Researcher: The target is an aryl-sulfate sulfotransferase from Alphaproteobacteria: MKSPVVKRSIVIAGHKTSVSLEDAFWKALKEIAAARHVTLSDLVSTIDSERRHGNLSSAIRLFVLEHYRTGGAPASSSSGPEATERSPQSALRAS

The starting binder is a nanobody: QVQLVETGGGLVQPGGSLRLSCTASGFSINIAAMNWVRQAPGKGLEWLSGIYPYLNRTSYADSVKGRFTISRDNAKNTLYLQMNSLQPDDTAVYFCARNSLFSYRPAPENIAYWGQGTQVTVSS

Predicted structure:
Amino acid sequence: MKSPVVKRSIVIAGHKTSVSLEDAFWKALKEIAAARHVTLSDLVSTIDSERRHGNLSSAIRLFVLEHYRTGGAPASSSSGPEATERSPQSALRAS
Amino acid sequence: QVQLVETGGGLVQPGGSLRLSCTASGFSINIAAMNWVRQAPGKGLEWLSGIYPYLNRTSYADSVKGRFTISRDNAKNTLYLQMNSLQPDDTAVYFCARNSLFSYRPAPENIAYWGQGTQVTVSS
């Protein structure tokens, strides 16, 4: 219960936009932006433009989840010798 | 306005080399996974290589591993494919493709933007 949702203001494409996020997600989003060498504003703007459902805060949580689920995290076991990490080529062949 | 523009295609002899470029506008090339995909005449799409936005990981299809190298230049907002030891069956339209932010897998349903493609023809 120590992770309250906090309302935060951010400028996207010249407009102020409000996002409501727990601190852990906010920090993760900033870390991801830094790691990708993009501004937080650019990252959030792109998330907003590509989301299909839900509000912006929900889309941000899903983006952060996908980032860590696919092994972007430092402790990802998918990079170990026993990892079942696979080439993206398998997914594309479905075309 | 988001665009991906491929350049550097052309006619080359077997054994030759080409470097393809893909310049992005409207977004940073680092924001999502980037890919090269080709379509040979009468064939479907074939994924060739991808570069991840985190930890600079790269990945290659077995058919091009060792011959092709993906890279990017953040200052020029440009993705590259260096192609060496080209053979006639490398003849195709080559596309630059950017993943959606919500997937690192390059399946067609996960590609947010496609370039228009550049023709590479390998012929003696």

Where do they meet?

Modeller: Mostly on the target's helices. Numbering runs sequentially along each chain, without an antibody scheme. Binder I31 in CDR1, with L101 and F102 in CDR3, covers a largely nonpolar patch including target L43, T46, I47 and F63. Binder R98 forms a salt bridge with target E50, while binder I31, P53 and Y104 all meet target R36. The structures and binding effects described here are plausible, but they are computed rather than measured.

Researcher: What does Y54G/S59D/L101F do to the binder?

Modeller: Predicted affinity increases, and this variant becomes the parent. In CDR2, Y54 lies against target A35, H67 and G72, whereas glycine only grazes A35, R36 and H37. D59 loses serine's faint contact with target S87 and P88. In CDR3, the larger F101 adds target L43 to T46, I47 and F63, but gives up a backbone hydrogen bond to E50. As the binder resettles, its Y104 gains target G71 and loses the hydrogen bond to R36, and its P106 leaves target P88. No single substitution can take the credit.

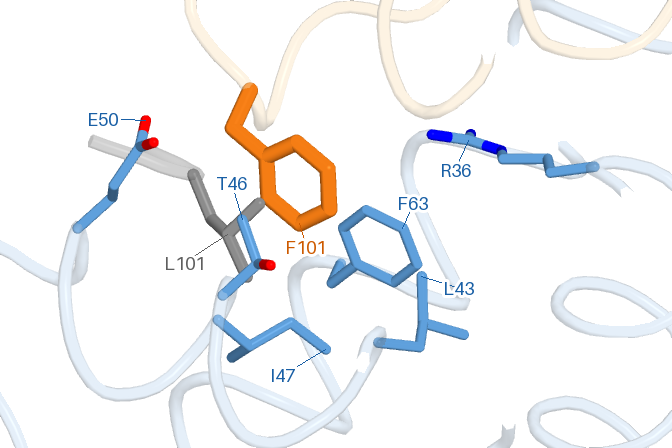
L101F, with the old side chain gray, the new one orange, and target R36, L43, T46, I47, E50 and F63 blue. The close-ups each come from a single predicted structure, whose polar contacts are dashed; the description keeps to bonds found in a majority of the models.

Researcher: How does I31L in CDR1 compare?

Modeller: It is computed to be unfavorable, so I31 stays. Leucine keeps the backbone hydrogen bond to target R36 and the packing against V38 and T46, but loses L43. Binder F101 picks up target E50 as the nanobody moves. Since the two side chains are isomers, shape probably matters here as well as hydrophobicity.

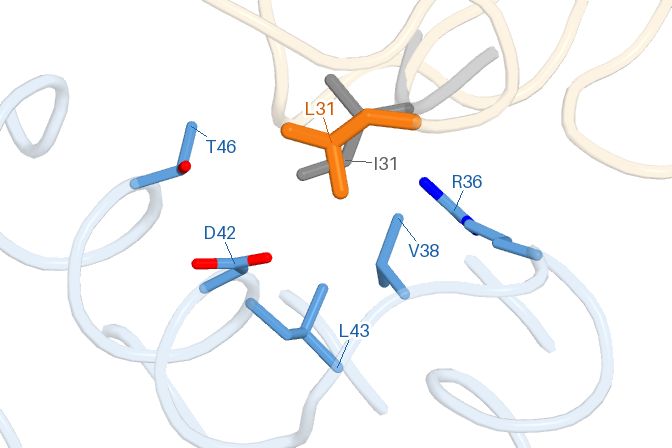
I31L beside target R36, V38, L43 and T46.

Researcher: And N30R/I31V/F102Y?

Modeller: That gives a large predicted loss, and the parent stands. Both CDR1 positions lose their hydrogen bonds to target R36, and V31 trades target L43 for D42. Binder F102 sits against target I47, E50, R51 and F63; the tyrosine keeps only F63, moving to E66 and H67 with a backbone hydrogen bond to R36. Binder Y104 also leaves target T70 and G71. The interface is rearranged, but the cause is not isolated.

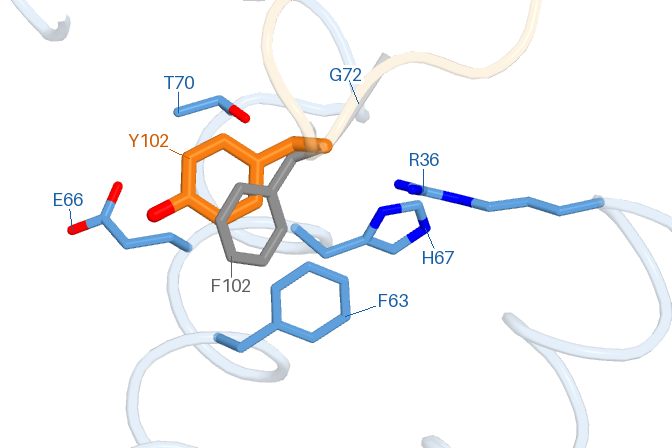
F102Y near target R36, F63, E66 and H67, with the old binder laid onto the new pose.

Researcher: What about R98Y in CDR3?

Modeller: Predicted affinity decreases sharply, so R98 is kept. Tyrosine has no positive charge to replace arginine's salt bridge with target E50, and its rigid ring may fit poorly. That is an inference, because the variant cannot be placed reliably on the target.

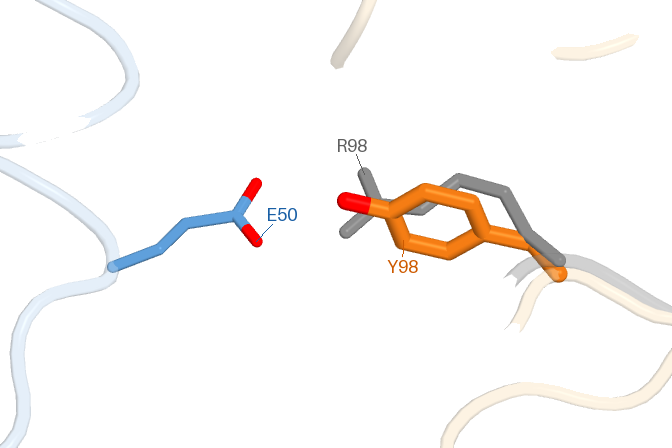
R98Y and target E50, with the variant laid onto the parent's pose.

Researcher: How does G54K/Y104Q/A112L fare?

Modeller: It brings a predicted loss and is set aside. K54 lacks even glycine's light contacts, while L112 in CDR3 only begins to brush target E50 and R52. The ring of binder Y104 rests on target H67, T70 and G71. Glutamine drops G71 but hydrogen-bonds to target R36, H67 and the E66 backbone, and binder F101 gains a backbone hydrogen bond to target E50. Extra hydrogen bonds need not improve a design, perhaps because polar groups must shed water to form them.

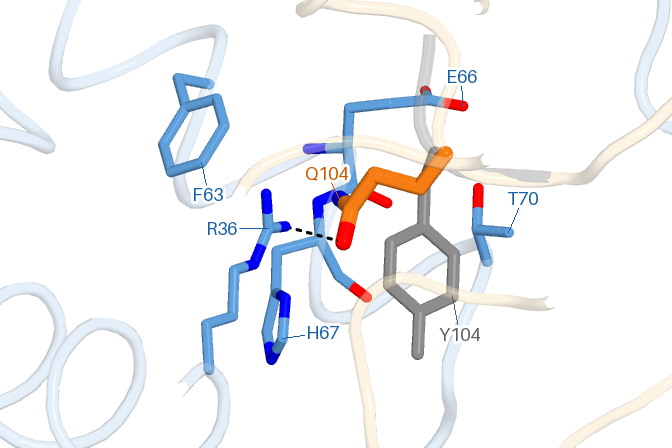
Y104Q near target R36, E66, H67 and T70, with the old binder laid onto the new pose.

Researcher: What happens with Y52N in CDR2?

Modeller: Predicted affinity decreases, and Y52 remains. Neither the aromatic ring nor the small amide holds a lasting contact with the target. The binder's placement changes, but the contacts do not explain the result.

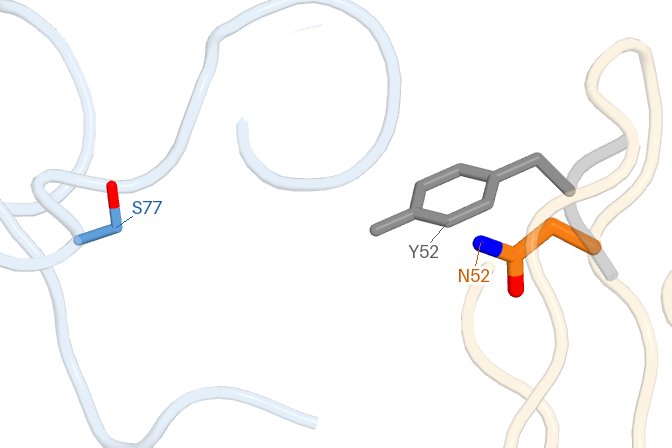
Y52N shown with target S77.

Researcher: And D59N, in the same loop?

Modeller: It is computed to be about neutral, and the parent keeps D59. Neither residue engages the target steadily, which suggests that the charge matters little. Binder Y104 slips off target T70 without an evident cost.

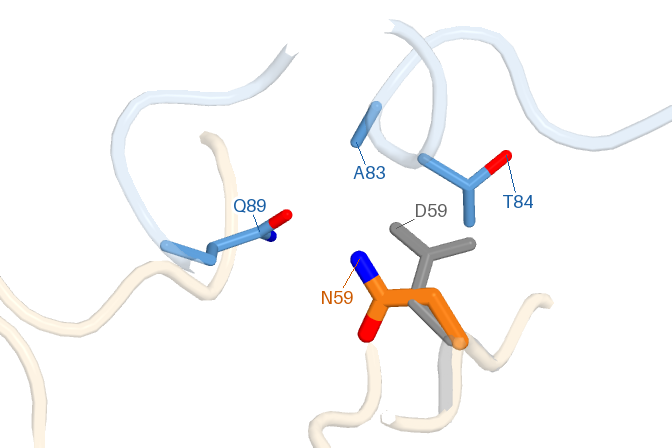
D59N with target A83, T84 and Q89, the old binder laid onto the new pose.

Researcher: What does A32D/F101Y/P106L give?

Modeller: A large predicted loss, so none of it is carried forward. In the parent, A32 in CDR1 grazes target R36, binder F101 covers the nonpolar patch, and P106 in CDR3 has no stable partner. The variant has no dependable bound arrangement. A carboxylate or hydroxyl may be costly to bury, and removing proline may loosen the loop, but these possibilities cannot be separated.

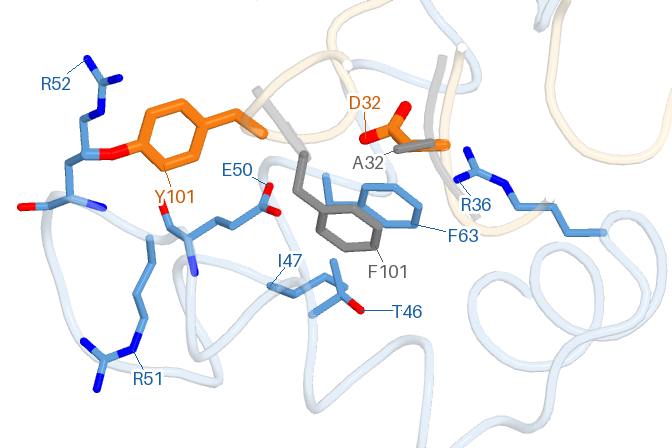
F101Y and A32D with target residues including R36, T46, I47, E50 and F63.

Researcher: What about R98Q?

Modeller: It is computed to be unfavorable, and arginine stays. The shorter, uncharged glutamine loses the salt bridge to target E50 and finds no steady replacement. Binder F101 gains packing and a backbone hydrogen bond with that glutamate, apparently without making up the difference. Together with R98Y, this suggests that the charge pair matters.

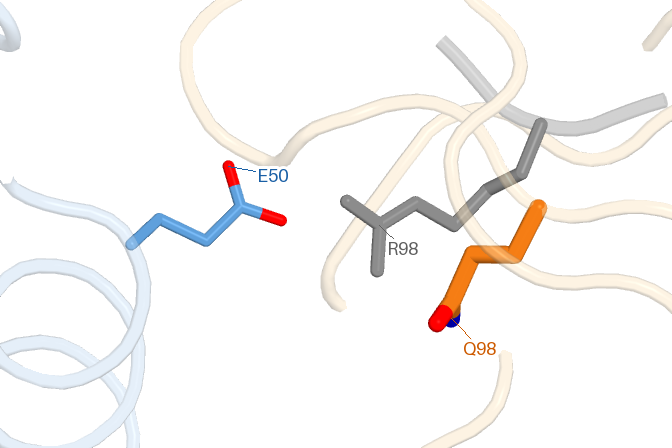
R98Q shown with target E50.

Researcher: How does R105L in CDR3 compare?

Modeller: Predicted affinity is essentially unchanged, as is the parent. Arginine only skims target T70, and leucine has no persistent contact, while binder F101 settles against target E50. Position 105 seems too peripheral for its charge to count for much.

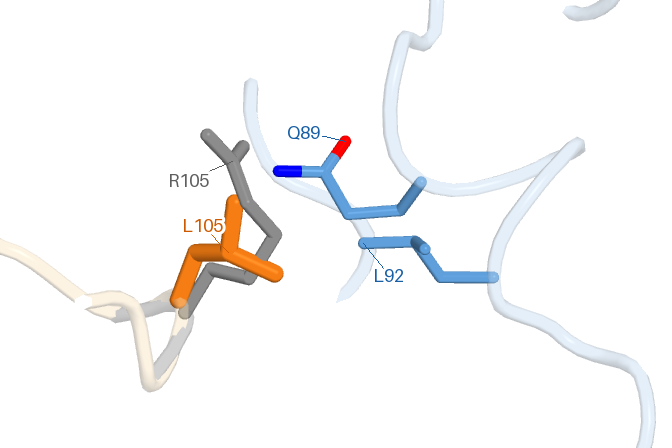
R105L with target Q89 and L92, the old binder laid onto the new pose.

Researcher: And D59H/F102N/R105Y?

Modeller: That is computed to be strongly unfavorable and is dropped. Where binder F102 contacts target I47, E50, R51 and F63, the small polar asparagine reaches only E66. H59 gains a glancing contact with target E82, Y105 brushes target T70 and G71, and binder Y104 leaves T70. Losing the ring at 102 is a plausible cause, though no variant tests it alone.

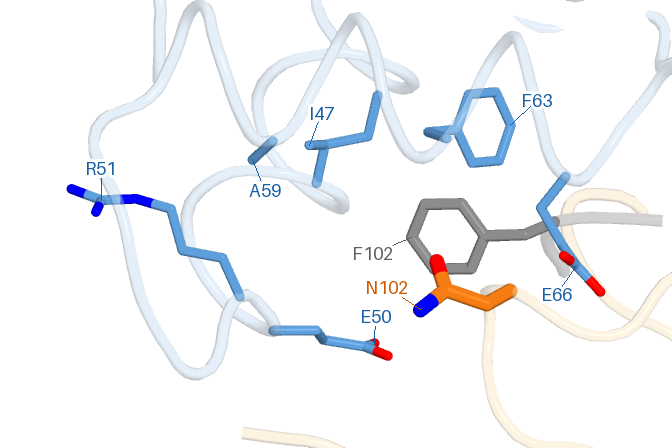
F102N among target I47, E50, R51, A59, F63 and E66.

Researcher: What does I31T do?

Modeller: Predicted affinity decreases, so isoleucine is retained. Threonine hydrogen-bonds to target T46 and lies against D42, but loses V38, L43 and the backbone hydrogen bond to R36. Binder F102 leaves target I47, E50 and R51 for E66, while binder L55 meets target H37 and binder F101 makes a backbone hydrogen bond to target R36. The hydroxyl probably suits this nonpolar spot poorly and favors a different seating.

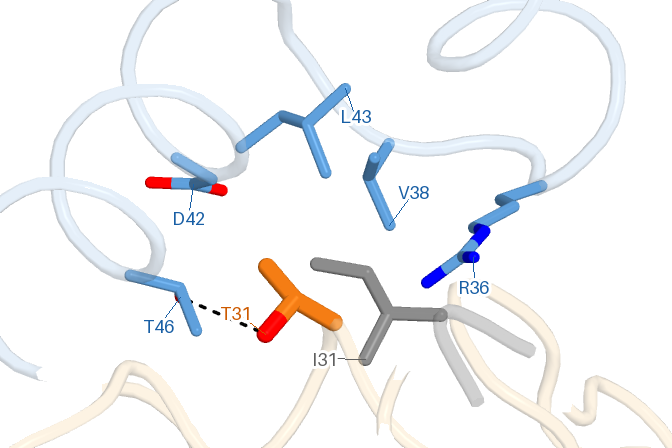
I31T beside target R36, V38, D42, L43 and T46.

Researcher: How does N30D/I31V/R57Y fare?

Modeller: The predicted loss is large, and the parent stands. There, binder N30 hydrogen-bonds to the backbone of target R36, binder I31 covers target V38, L43 and T46, and R57 in CDR2 rests on target P74. The variant's position is too uncertain to assign contacts. Aspartate lacks asparagine's side-chain hydrogen bond donor, which might contribute, but so might either other substitution.

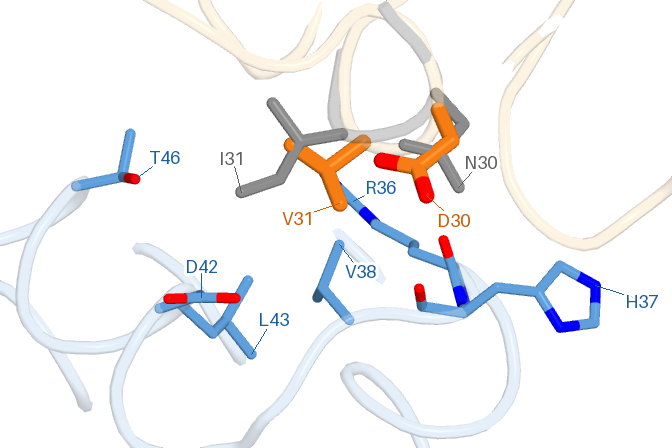
I31V and N30D near target R36, V38, L43 and T46, with the variant laid onto the parent's pose.

Researcher: What about R105T?

Modeller: There is no clear predicted gain or loss, so R105 stays. Threonine makes the same faint contact with target T70 as arginine. As with leucine, neither length nor charge appears important here.

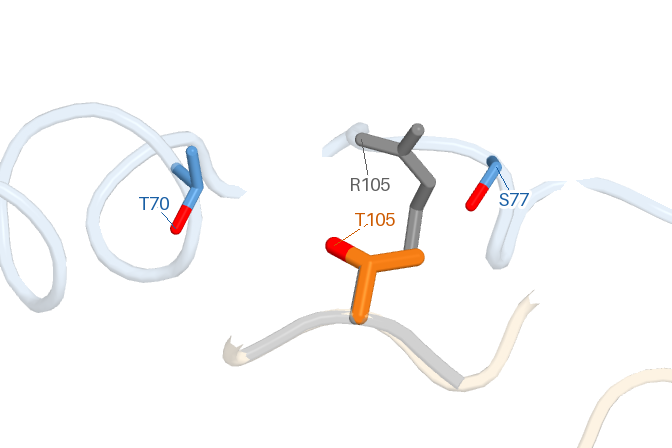
R105T with target T70 and S77, the old binder laid onto the new pose.

Researcher: And E109K, further along CDR3?

Modeller: The charge reversal is computed to be roughly neutral and is not adopted. Neither glutamate nor lysine has a steady partner on the target, so either charge is presumably accommodated by water.

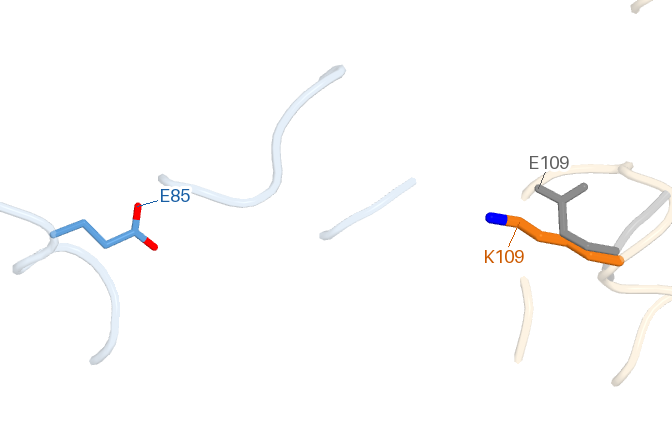
E109K shown with target E85.

Researcher: What happens with F101V?

Modeller: Predicted affinity increases greatly, and this variant becomes the parent. Valine gives up target L43 but keeps T46, I47 and F63, and adds both packing and a backbone hydrogen bond with E50. A compact nonpolar side chain may let the loop sit more comfortably against the helix. The hydrogen bond is unlikely to be the whole explanation, since F101 also makes it in some unfavorable variants.

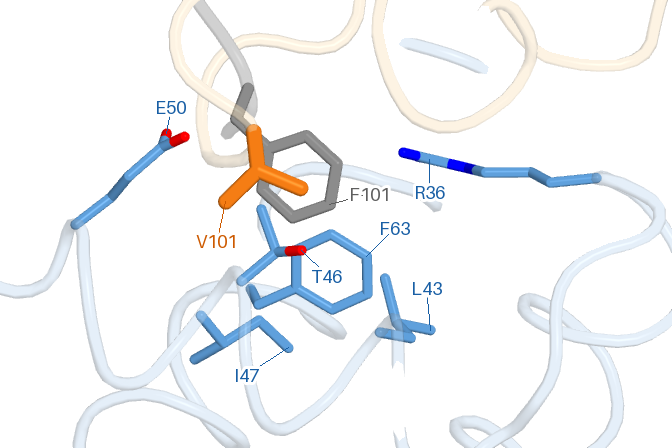
F101V among target L43, T46, I47, E50 and F63.

Researcher: How does I31V alone compare with that parent?

Modeller: Predicted affinity holds about level, and I31 is kept. The shorter valine loses target V38 but preserves L43, T46 and the backbone hydrogen bond to R36. Binder S100 also gains a hydrogen bond to target E50. Alongside leucine and threonine on the earlier parent, this suggests a preference for a nonpolar side chain that branches next to the backbone.

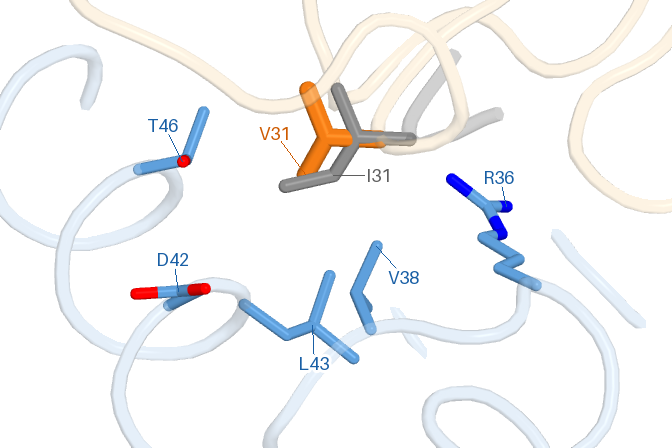
I31V beside target R36, V38, L43 and T46.

Researcher: What does P53V in CDR2 give?

Modeller: A predicted loss, so proline remains. Both residues lie against target R36, but the binder moves and its Y104 loses target H67. Proline's constrained backbone may help set the binder's orientation; the local contact alone does not explain the difference.

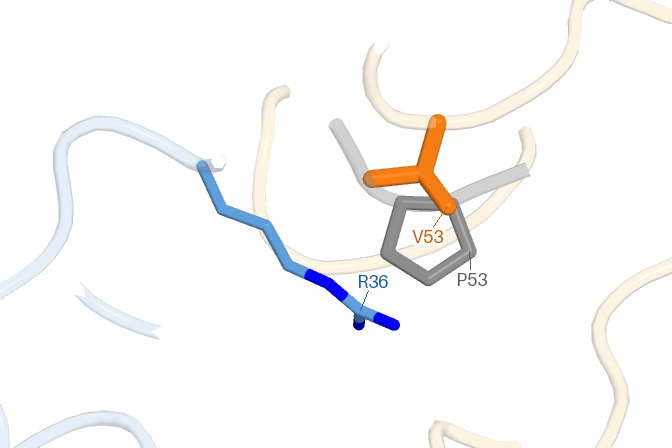
P53V shown with target R36.

Researcher: And F102Y/Y104D/A107R, all in CDR3?

Modeller: Together they are computed to be about neutral, and the parent is retained. Y102 keeps the ring against target I47, E50, R51 and F63, losing A59 but hydrogen-bonding to the I47 backbone. D104 trades target T70 and G71 for a salt bridge with R36 and a hydrogen bond to H67. Position 107 has no steady contact either way. Tyrosine can therefore occupy the phenylalanine's site in this setting, although individual gains and losses may cancel.

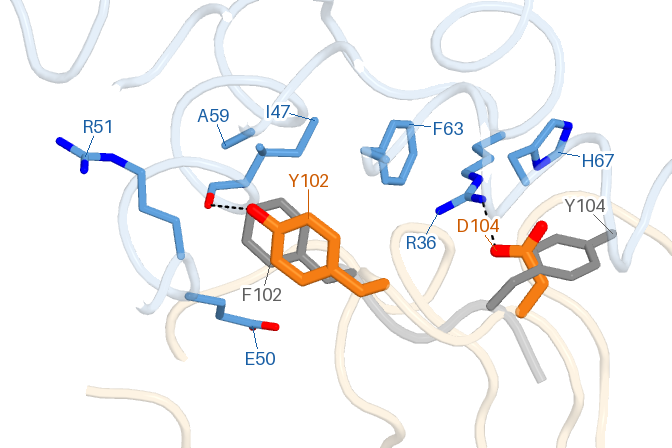
F102Y and Y104D among target R36, I47, E50, R51, A59, F63 and H67.

Researcher: Which design is best overall?

Modeller: The one carrying Y54G/S59D/L101V relative to the start: QVQLVETGGGLVQPGGSLRLSCTASGFSINIAAMNWVRQAPGKGLEWLSGIYPGLNRTDYADSVKGRFTISRDNAKNTLYLQMNSLQPDDTAVYFCARNSVFSYRPAPENIAYWGQGTQVTVSS

It shows a large predicted gain over the starting nanobody, and its interface is modelled with confidence.

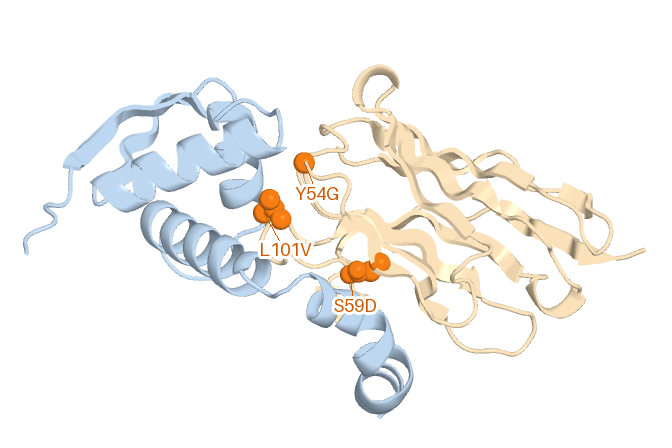
The whole final complex, with the target pale blue, the binder pale orange and the side chains that differ from the start as orange spheres.

Researcher: What does this target want from a binder?

Modeller: The predictions favor well-fitted nonpolar side chains on the patch formed by target V38, L43, T46, I47 and F63. On the binder, that means isoleucine or valine at 31, compact valine rather than phenylalanine at 101, and probably an aromatic ring at 102. They also favor surrounding target E50, which in the best design takes a salt bridge from binder R98 and hydrogen bonds from binder Y113 and the V101 backbone.

On the other side, binder N30, I31 and P53 meet target R36, and binder Y104 covers target H67, T70 and G71, though aspartate at 104 is tolerated in one combination. Binder Y52 is preferred to asparagine for reasons the contacts do not show, while positions 59, 105 and 109 accept changes of charge. The predictions argue against removing the positive charge at 98, putting leucine or threonine at 31, replacing P53 with valine, or assuming that more bulk or more hydrogen bonds will improve the fit.